Tuning a nanobody against a MaoC-like protein from Vibrio ishigakensis

A surface that mixes oily side chains, charged groups and the backbone of a strand poses an awkward problem. A binder must cover the nonpolar parts while giving any polar group it buries a partner to replace the lost water. The site considered here, on a MaoC-like domain-containing protein from Vibrio ishigakensis, has all three features.

The target sequence is: MFLTPYFVQENNQFHFTRAQASNFAKGIAGDFNPIHDEDNSRFCVPGDLLFAVMLQQEGISRSMEFTFSGMVTEGTELHINHESEENKAVVDENDKVYLACTVRAKTVRMPSLSKK

The starting nanobody is: QVQLVESGGGSVQAGGSLRLSCAASGVTSGILLMGWFRQAPGKQREFVAAILVKLGATYYADSVKGRFTITRDNAKNTMYLQMDSLKPEDTAVYYCNARRRSSGGKIKPYWGQGTQVTVSS

The two are predicted to dock like this:
């Protein structure tokens, strides 16, 4: 699992530590924005990391459209809410949406994914 | 805003190889995922392969695993699909796809014009 070093998963929930998110931003994404520094009072998790985790769990189809709608901080417990076959979202325990995915149900089946 | 141009399509006999290229231009910062889809006559467009641009993780449809390899150019903005051990059922128009984060939080898809791959027996 290429993403295992960059998030913590327990059952159907996941979260990020500051170290994990910062290491991804700097070491993988080349994103040196100070808001991803471990000691920043306004720390947030890179959107690229959240997107990658959602893709790993949900797979890829031609019909997927994604929208970011919130900034994830360290320790926020997240899960994927499947409101329908067409609508999936990364949400916290209060149902706040951080990343939404819309999939057109009528056109594409999700293929099996091979990860390196 | 993002332009994708495929090249490298053509005709080969079964068992042959082709290498597709996809050059991205325009506003390419924020591309998160690039990939290939294909559409055979009378069928729906289907997933072939994808690569997470930053992480380098790759994904393949079961039908192409072990035969196709997706890579990204060191200079960025160009993606390749190496297609080996081609079969007649690989005959299709191959489309490059990119998904780019825009302002306002949306991740928008972009598509190329397609390149024809024909595999004869």
């Amino acid at each position: 699992m290429f993403l295992t070093p960059y998030f913590v998963q327990e059952n159907n929930q996941f979260h990020f530590t500051r170290a994990q998110a910062s290491n991804f931003a700097k070491g993988i994404a080349g994103d040196f924005n100070p808001i991803h520094d471990e000691d920043n009072s306004r720390f947030c998790v890179p959107g690229d990391l959240l997107f990658a985790v959602m893709l790993q769990q949900e797979g890829i189809s031609r019909s997927m459209e994604f929208t970011f709608s919130g900034m994830v901080t360290e320790g926020t417990e997240l899960h994927i809410n499947h409101e329908s076959e067409e609508n999936k979202a990364v949400v916290d325990e209060n149902d706040k949406v951080y990343l939404a995915c819309t999939v057109r149900a009528k056109t594409v089946r999700m293929p099996s994914l091979s990860k390196k | 805003q993002v332009q994708l141009v495929e090249s490298g399509g053509g005709s080969v006999q079964a068992g042959g190889s082709l290498r597709l290229s996809c050059a991205a231009s325009g506003v390419t910062s924020g591309i998160l995922l690039m990939g290939w889809f294909r559409q055979a006559p009378g069928k729906q467009r289907e997933f072939v392969a994808a690569i997470l641009v930053k992480l380098g993780a790759t994904y393949y449809a079961d039908s192409v695993k072990g035969r196709f390899t997706i890579t990204r150019d060191n200079a960025k903005n160009t993606m390749y699909l190496q297609m080996d051990s081609l079969k007649p059922e690989d005959t299709a128009v191959y489309y490059c796809n990119a998904r780019r984060r825009s302002s306002g939080g949306k991740i928008k898809p972009y598509w190329g014009q397609g390149t024809q791959v024909t595999v004869s027996s």

The nanobody uses all three binding loops. CDR1 lies against target helix residues F51 and L55, CDR2 extends toward target F2, I28 and A29, and CDR3 forms backbone hydrogen bonds with target strand residues F66 and F68. The framework meets target loop residues I60 to R62. Below, target residues are always marked as such, and all others belong to the binder.

Structures and effects on binding alike come from a computer model's assessment of the interface, and none is measured. Each candidate is made from the best design so far, called the parent, and is compared with it.

The first candidate, T58P in CDR2, is predicted to stabilize the complex. Threonine only grazes target S114, K115 and K116, whereas proline rests against target F2. Its ring offers a nonpolar surface and restricts the backbone, and either property may help. This candidate becomes the parent.

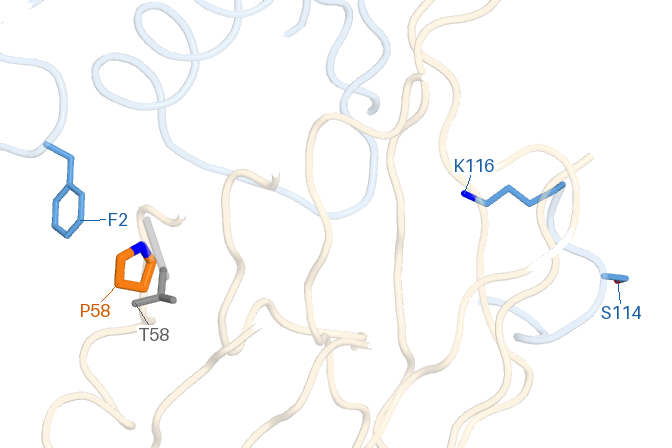
T58P near target F2, S114 and K116, with the old side chain in gray, the new one in orange and target residues in blue. Only one of the repeated predictions is pictured each time, with dashes for its possible hydrogen bonds; some don't hold up in repeat predictions, and the text doesn't count them.

With L55K, also in CDR2, the modelled interaction gets weaker. Leucine touches target F2, L3 and I28, while lysine keeps only target I28 and adds a backbone hydrogen bond to it. The binder shifts, and R99 stops packing against target M64. A charged tip seems a poor substitute for leucine in this oily cluster.

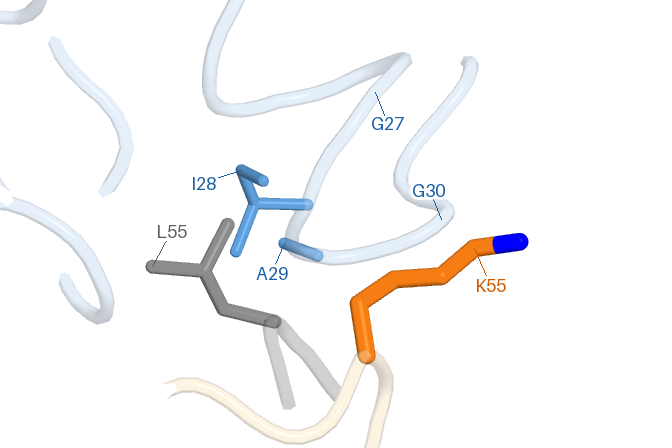
L55K near target I28 and A29, with the old binder laid onto the new pose.

K54A+R99I, in CDR2 and CDR3, ranks far lower. In the parent, K54 touches target A29 and forms a salt bridge with target D48, while R99 hydrogen-bonds to the backbone of target R62 and M64. Neither new side chain can make those polar interactions. The model cannot place this candidate reliably, and the blame cannot be divided between the changes.

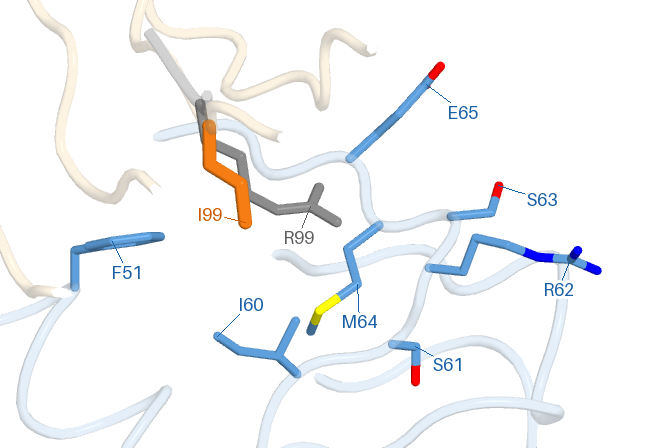
R99I with target F51 and the stretch from I60 to E65.

Y110P in CDR3 is predicted to be very harmful. Y110 has no consistent contact with the target, so lost contacts do not explain why the model finds no dependable arrangement. Proline may distort the base of the loop, or the tyrosine may support the nanobody's own structure.

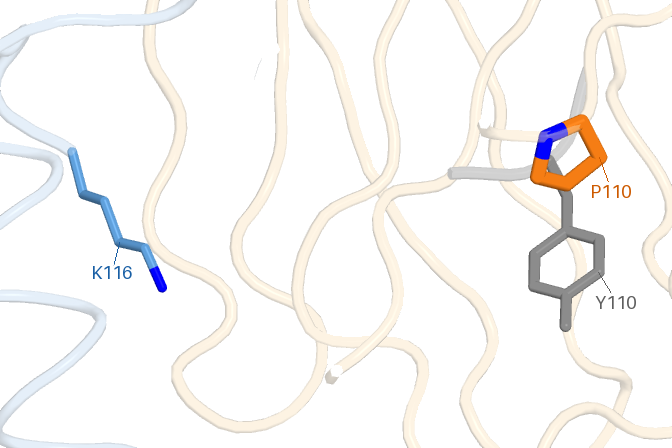
Y110P shown with target K116.

The CDR3 pair R101D+K106N ranks about level with the parent. Aspartate touches target F68 as arginine does, and asparagine hydrogen-bonds to target T67, which lysine only brushes. The binder moves, and L52 loses target F51. Gains and losses may cancel, or both positions may be tolerant. Neither change is kept.

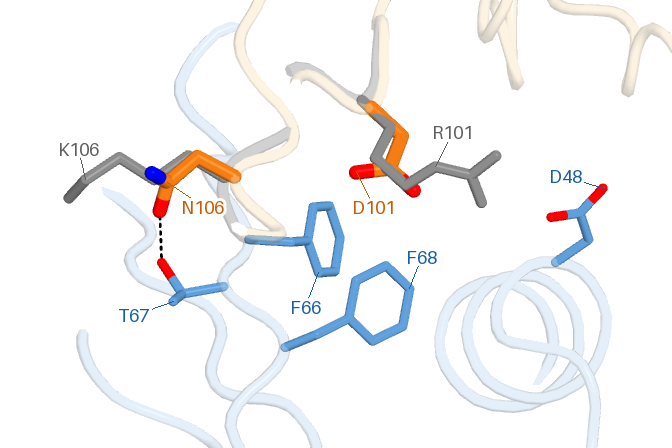
R101D+K106N beside target D48, F66, T67 and F68.

G105I+I107T, also in CDR3, is predicted to destabilize the complex. Both positions keep their backbone hydrogen bonds to the strand. Where I107 touches target F51, F66 and F68, however, threonine packs against target F66 alone. It adds a hydrogen bond to that residue's backbone, and K106 reaches target T67 as the binder shifts. Reduced nonpolar contact at 107 is a plausible cause, though G105I may contribute.

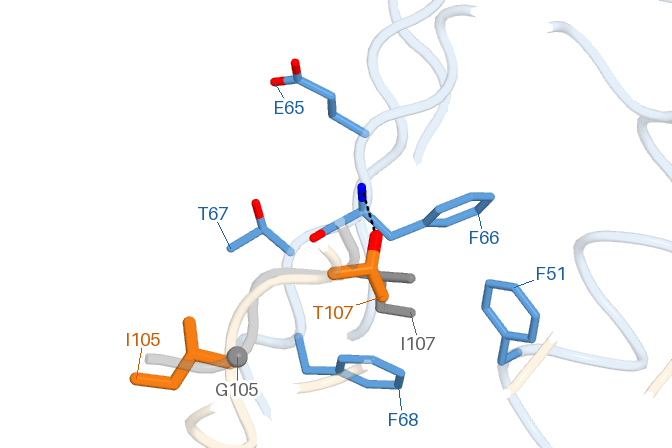
G105I+I107T with target F51, F66, T67 and F68.

G105Y leaves the modelled interaction essentially unchanged. The backbone hydrogen bond with target F68 survives, but the ring adds no packing, and L52 loses target F51 as the binder repositions. Position 105 apparently has room for a large side chain without profiting from this one. The parent stays.

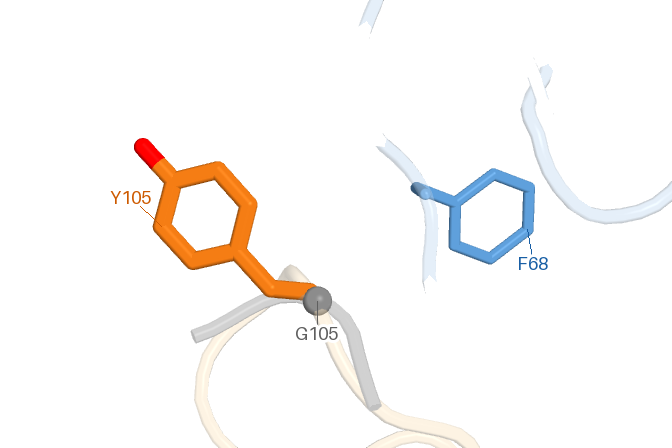
G105Y next to target F68.

L33F+R99F, in CDR1 and CDR3, is less likely to bind, by the model. Position 33 keeps target L55 and I60 but loses target F51. Position 99 trades its hydrogen bonds for packing against target F51 and F66, while still touching target M64. The binder shifts, costing contacts at L52 and Y59 and bringing R45 close to the similarly charged target R62. Two rigid rings may be too much bulk here.

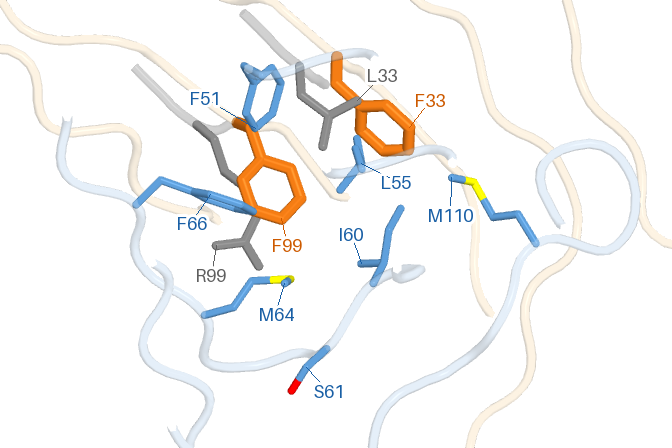
L33F+R99F among target F51, L55, I60, M64 and F66.

A57L+R101K, in CDR2 and CDR3, ranks lower. The two positions keep their respective partners, target F2 and F68. Nearby, L55 gains target F24, but P58 loses target F2. The larger leucine may crowd out the proline's contact, although its effect is not separated from that of R101K.

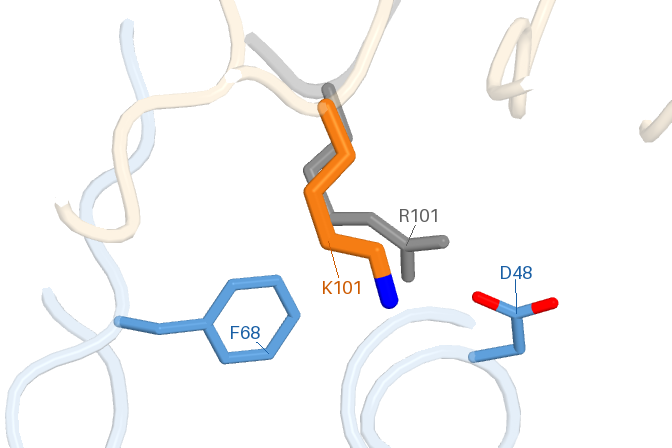
R101K near target D48 and F68.

L55Q is predicted to be harmful. Glutamine retains target F2 and I28 and exchanges target L3 for target F24, while P58 again loses target F2. Together with the lysine result, this suggests that the patch prefers a nonpolar side chain, since even an uncharged polar one fares worse than leucine.

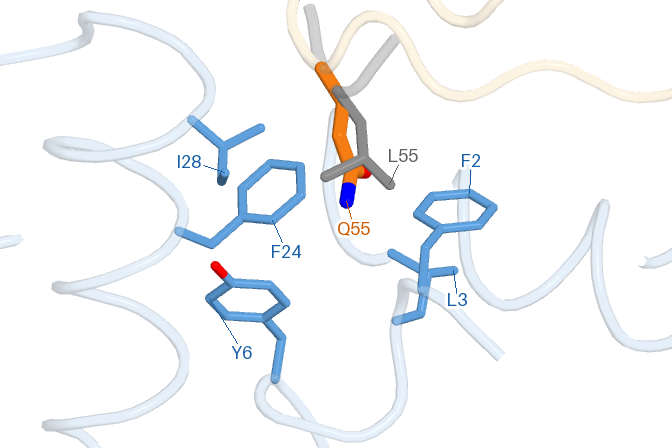
L55Q among target F2, L3, F24 and I28.

With L52M+R99I, the modelled interaction gets much weaker. In CDR2, methionine keeps target A52 but moves from target F51 to target L55. Isoleucine at 99 touches target F51 and gives up arginine's contacts with target R62 and M64, and the binder shifts. R99I now appears in two poor candidates, which is suggestive, but each carries a second change.

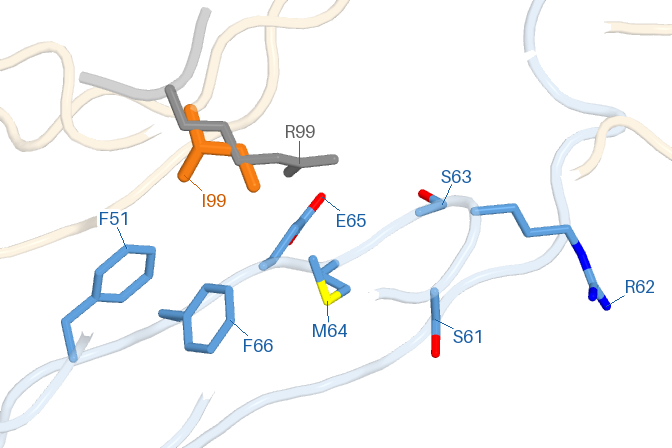
R99I with target F51, R62, M64 and F66.

K54L+I107R is far less likely to bind, by the model. No trustworthy structure emerges, so any explanation rests on the parent. Leucine cannot form the salt bridge with target D48, and arginine would bring a long, charged side chain among target F51, F66 and F68. Either could be costly.

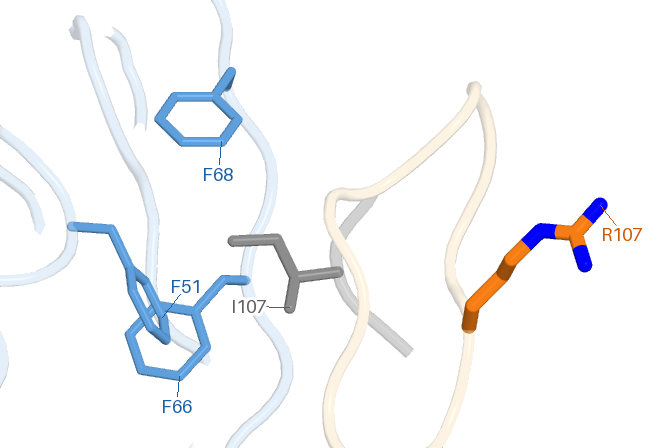
I107R near target F51, F66 and F68, with the candidate laid onto the parent's pose.

G105E+I107V ranks higher. Both backbone hydrogen bonds to the strand persist, and glutamate adds packing against target F68, presumably through its methylene groups. Valine loses target F51 but keeps target F66 and F68, and framework R45 gains a backbone hydrogen bond to target R62. Valine has the shape of threonine without the hydroxyl, which may suit the aromatic neighbors. Neither change can be credited alone, and both pass into the new parent.

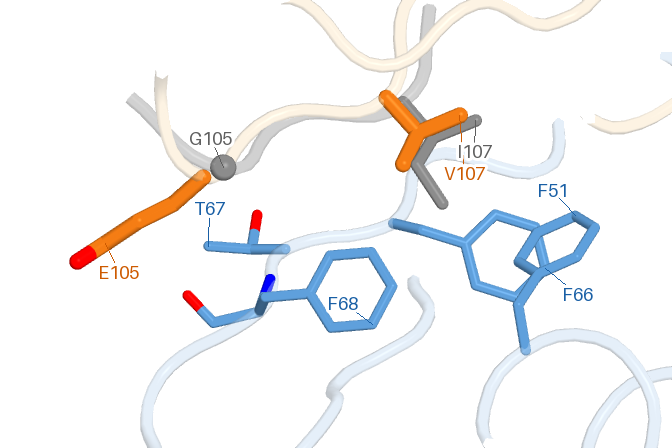
G105E+I107V with target F51, F66, T67 and F68.

V107E is predicted to destabilize the complex severely. Valine lies against target F66 and F68, and with glutamate there the model settles on no reliable placement. Burying a carboxylate against aromatic rings would strip away its water without supplying a partner. This single change supports the inference that position 107 needs to be nonpolar.

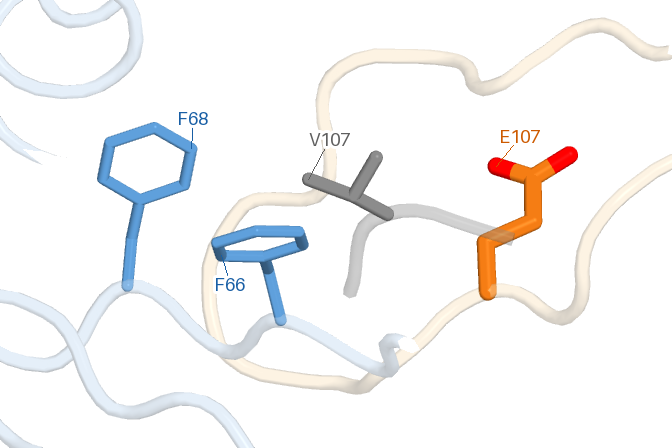
V107E beside target F66 and F68, with the candidate laid onto the parent's pose.

R99I on its own ranks far lower. The hydrogen bonds to the backbone of target R62 and M64 disappear, and isoleucine only skims target M64 and F66. L33 gains target I60, while L32 loses target D48. This short, branched side chain seems to offer little in exchange for arginine's contacts, and it may account for much of the loss in both earlier pairs containing it.

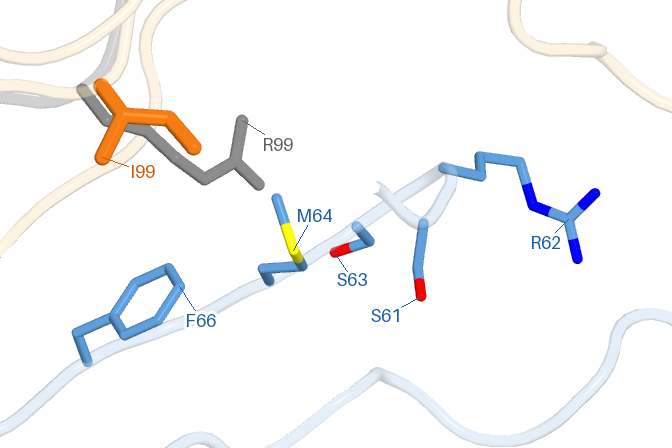
R99I near target R62, M64 and F66.

Y59R in CDR2 weakens the modelled interaction. Tyrosine touches target I60 and M110, whereas arginine keeps only the first. A broad aromatic ring probably covers these two nonpolar side chains better than a flexible, charged chain does.

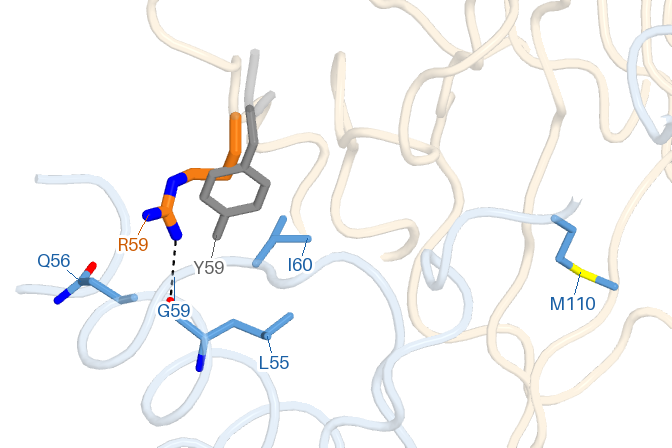
Y59R with target Q56, I60 and M110.

K54Y is predicted to be very harmful. In this parent, lysine lies against target A29 and hydrogen-bonds to its backbone. Tyrosine touches target I28, A29 and D48 but lacks that bond, while L52 loses target F51 and L55 loses target F2. The ring may disturb its neighbors, and it also removes a positive charge near target D48. Touching more residues need not mean a better fit.

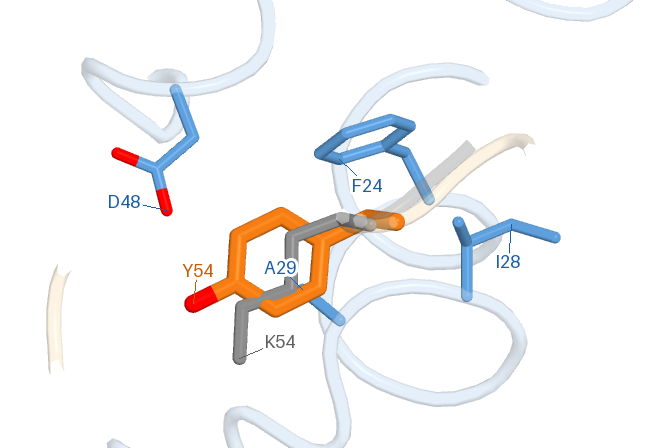
K54Y among target F24, I28, A29 and D48.

R99M is predicted to be helpful. Methionine gives up the hydrogen bonds to target R62 and M64 and packs against target F66. L33 gains target I60 and L32 loses target D48, just as with isoleucine, so those shifts do not explain the difference. R45 also loses its bond to target R62. Arginine's hydrogen bonds are evidently replaceable. What it shares with methionine, and what isoleucine and phenylalanine lack, is a long, flexible chain, and methionine may supply that reach without the cost of burying a charge. The change is kept.

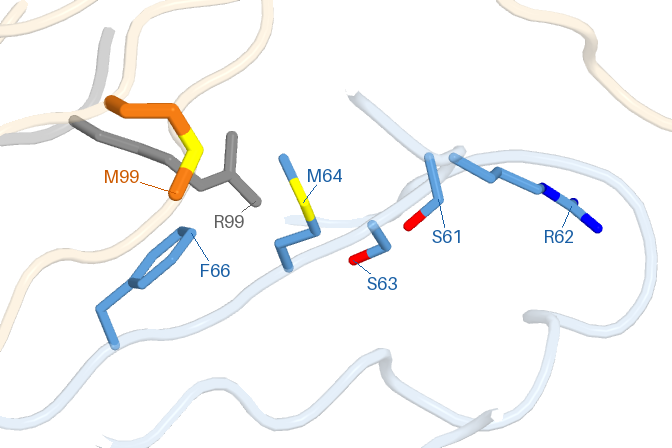
R99M near target R62, M64 and F66.

The best design overall carries T58P+R99M+G105E+I107V. It ranks far higher than the starting nanobody, although the model is only moderately confident of its interface.

Its sequence is: QVQLVESGGGSVQAGGSLRLSCAASGVTSGILLMGWFRQAPGKQREFVAAILVKLGAPYYADSVKGRFTITRDNAKNTMYLQMDSLKPEDTAVYYCNAMRRSSGEKVKPYWGQGTQVTVSS

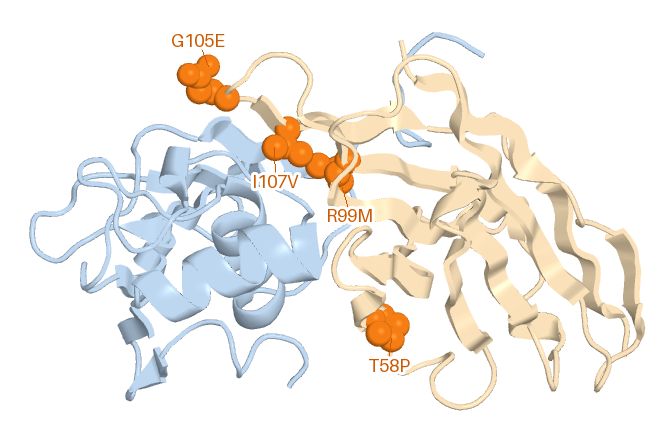
The final complex, with the target in pale blue, the binder in pale orange and the side chains of P58, M99, E105 and V107 as orange spheres.

Against this target, the predictions favor a CDR3 that pairs its backbone with target F66 and F68 and covers their rings with nonpolar surface. Position 107 does best with valine or isoleucine, and position 99 with a long, flexible side chain, preferably methionine. Position 105 bonds through its backbone and accepts varied side chains, with glutamate in the best design. Positions 101 and 106 appear tolerant, though the evidence comes only from paired changes.

In CDR2, the predictions favor lysine at 54 near target A29 and D48, leucine at 55 and proline at 58 against target F2, and tyrosine at 59 against target I60. Leucines at 32, 33 and 52 cover target F51 in the best design, although none is tested alone. The model argues against charge at 107, polar side chains at 55, isoleucine at 99, tyrosine at 54 and arginine at 59. It also disfavors proline at 110, even though the tyrosine there has no steady hold on the target.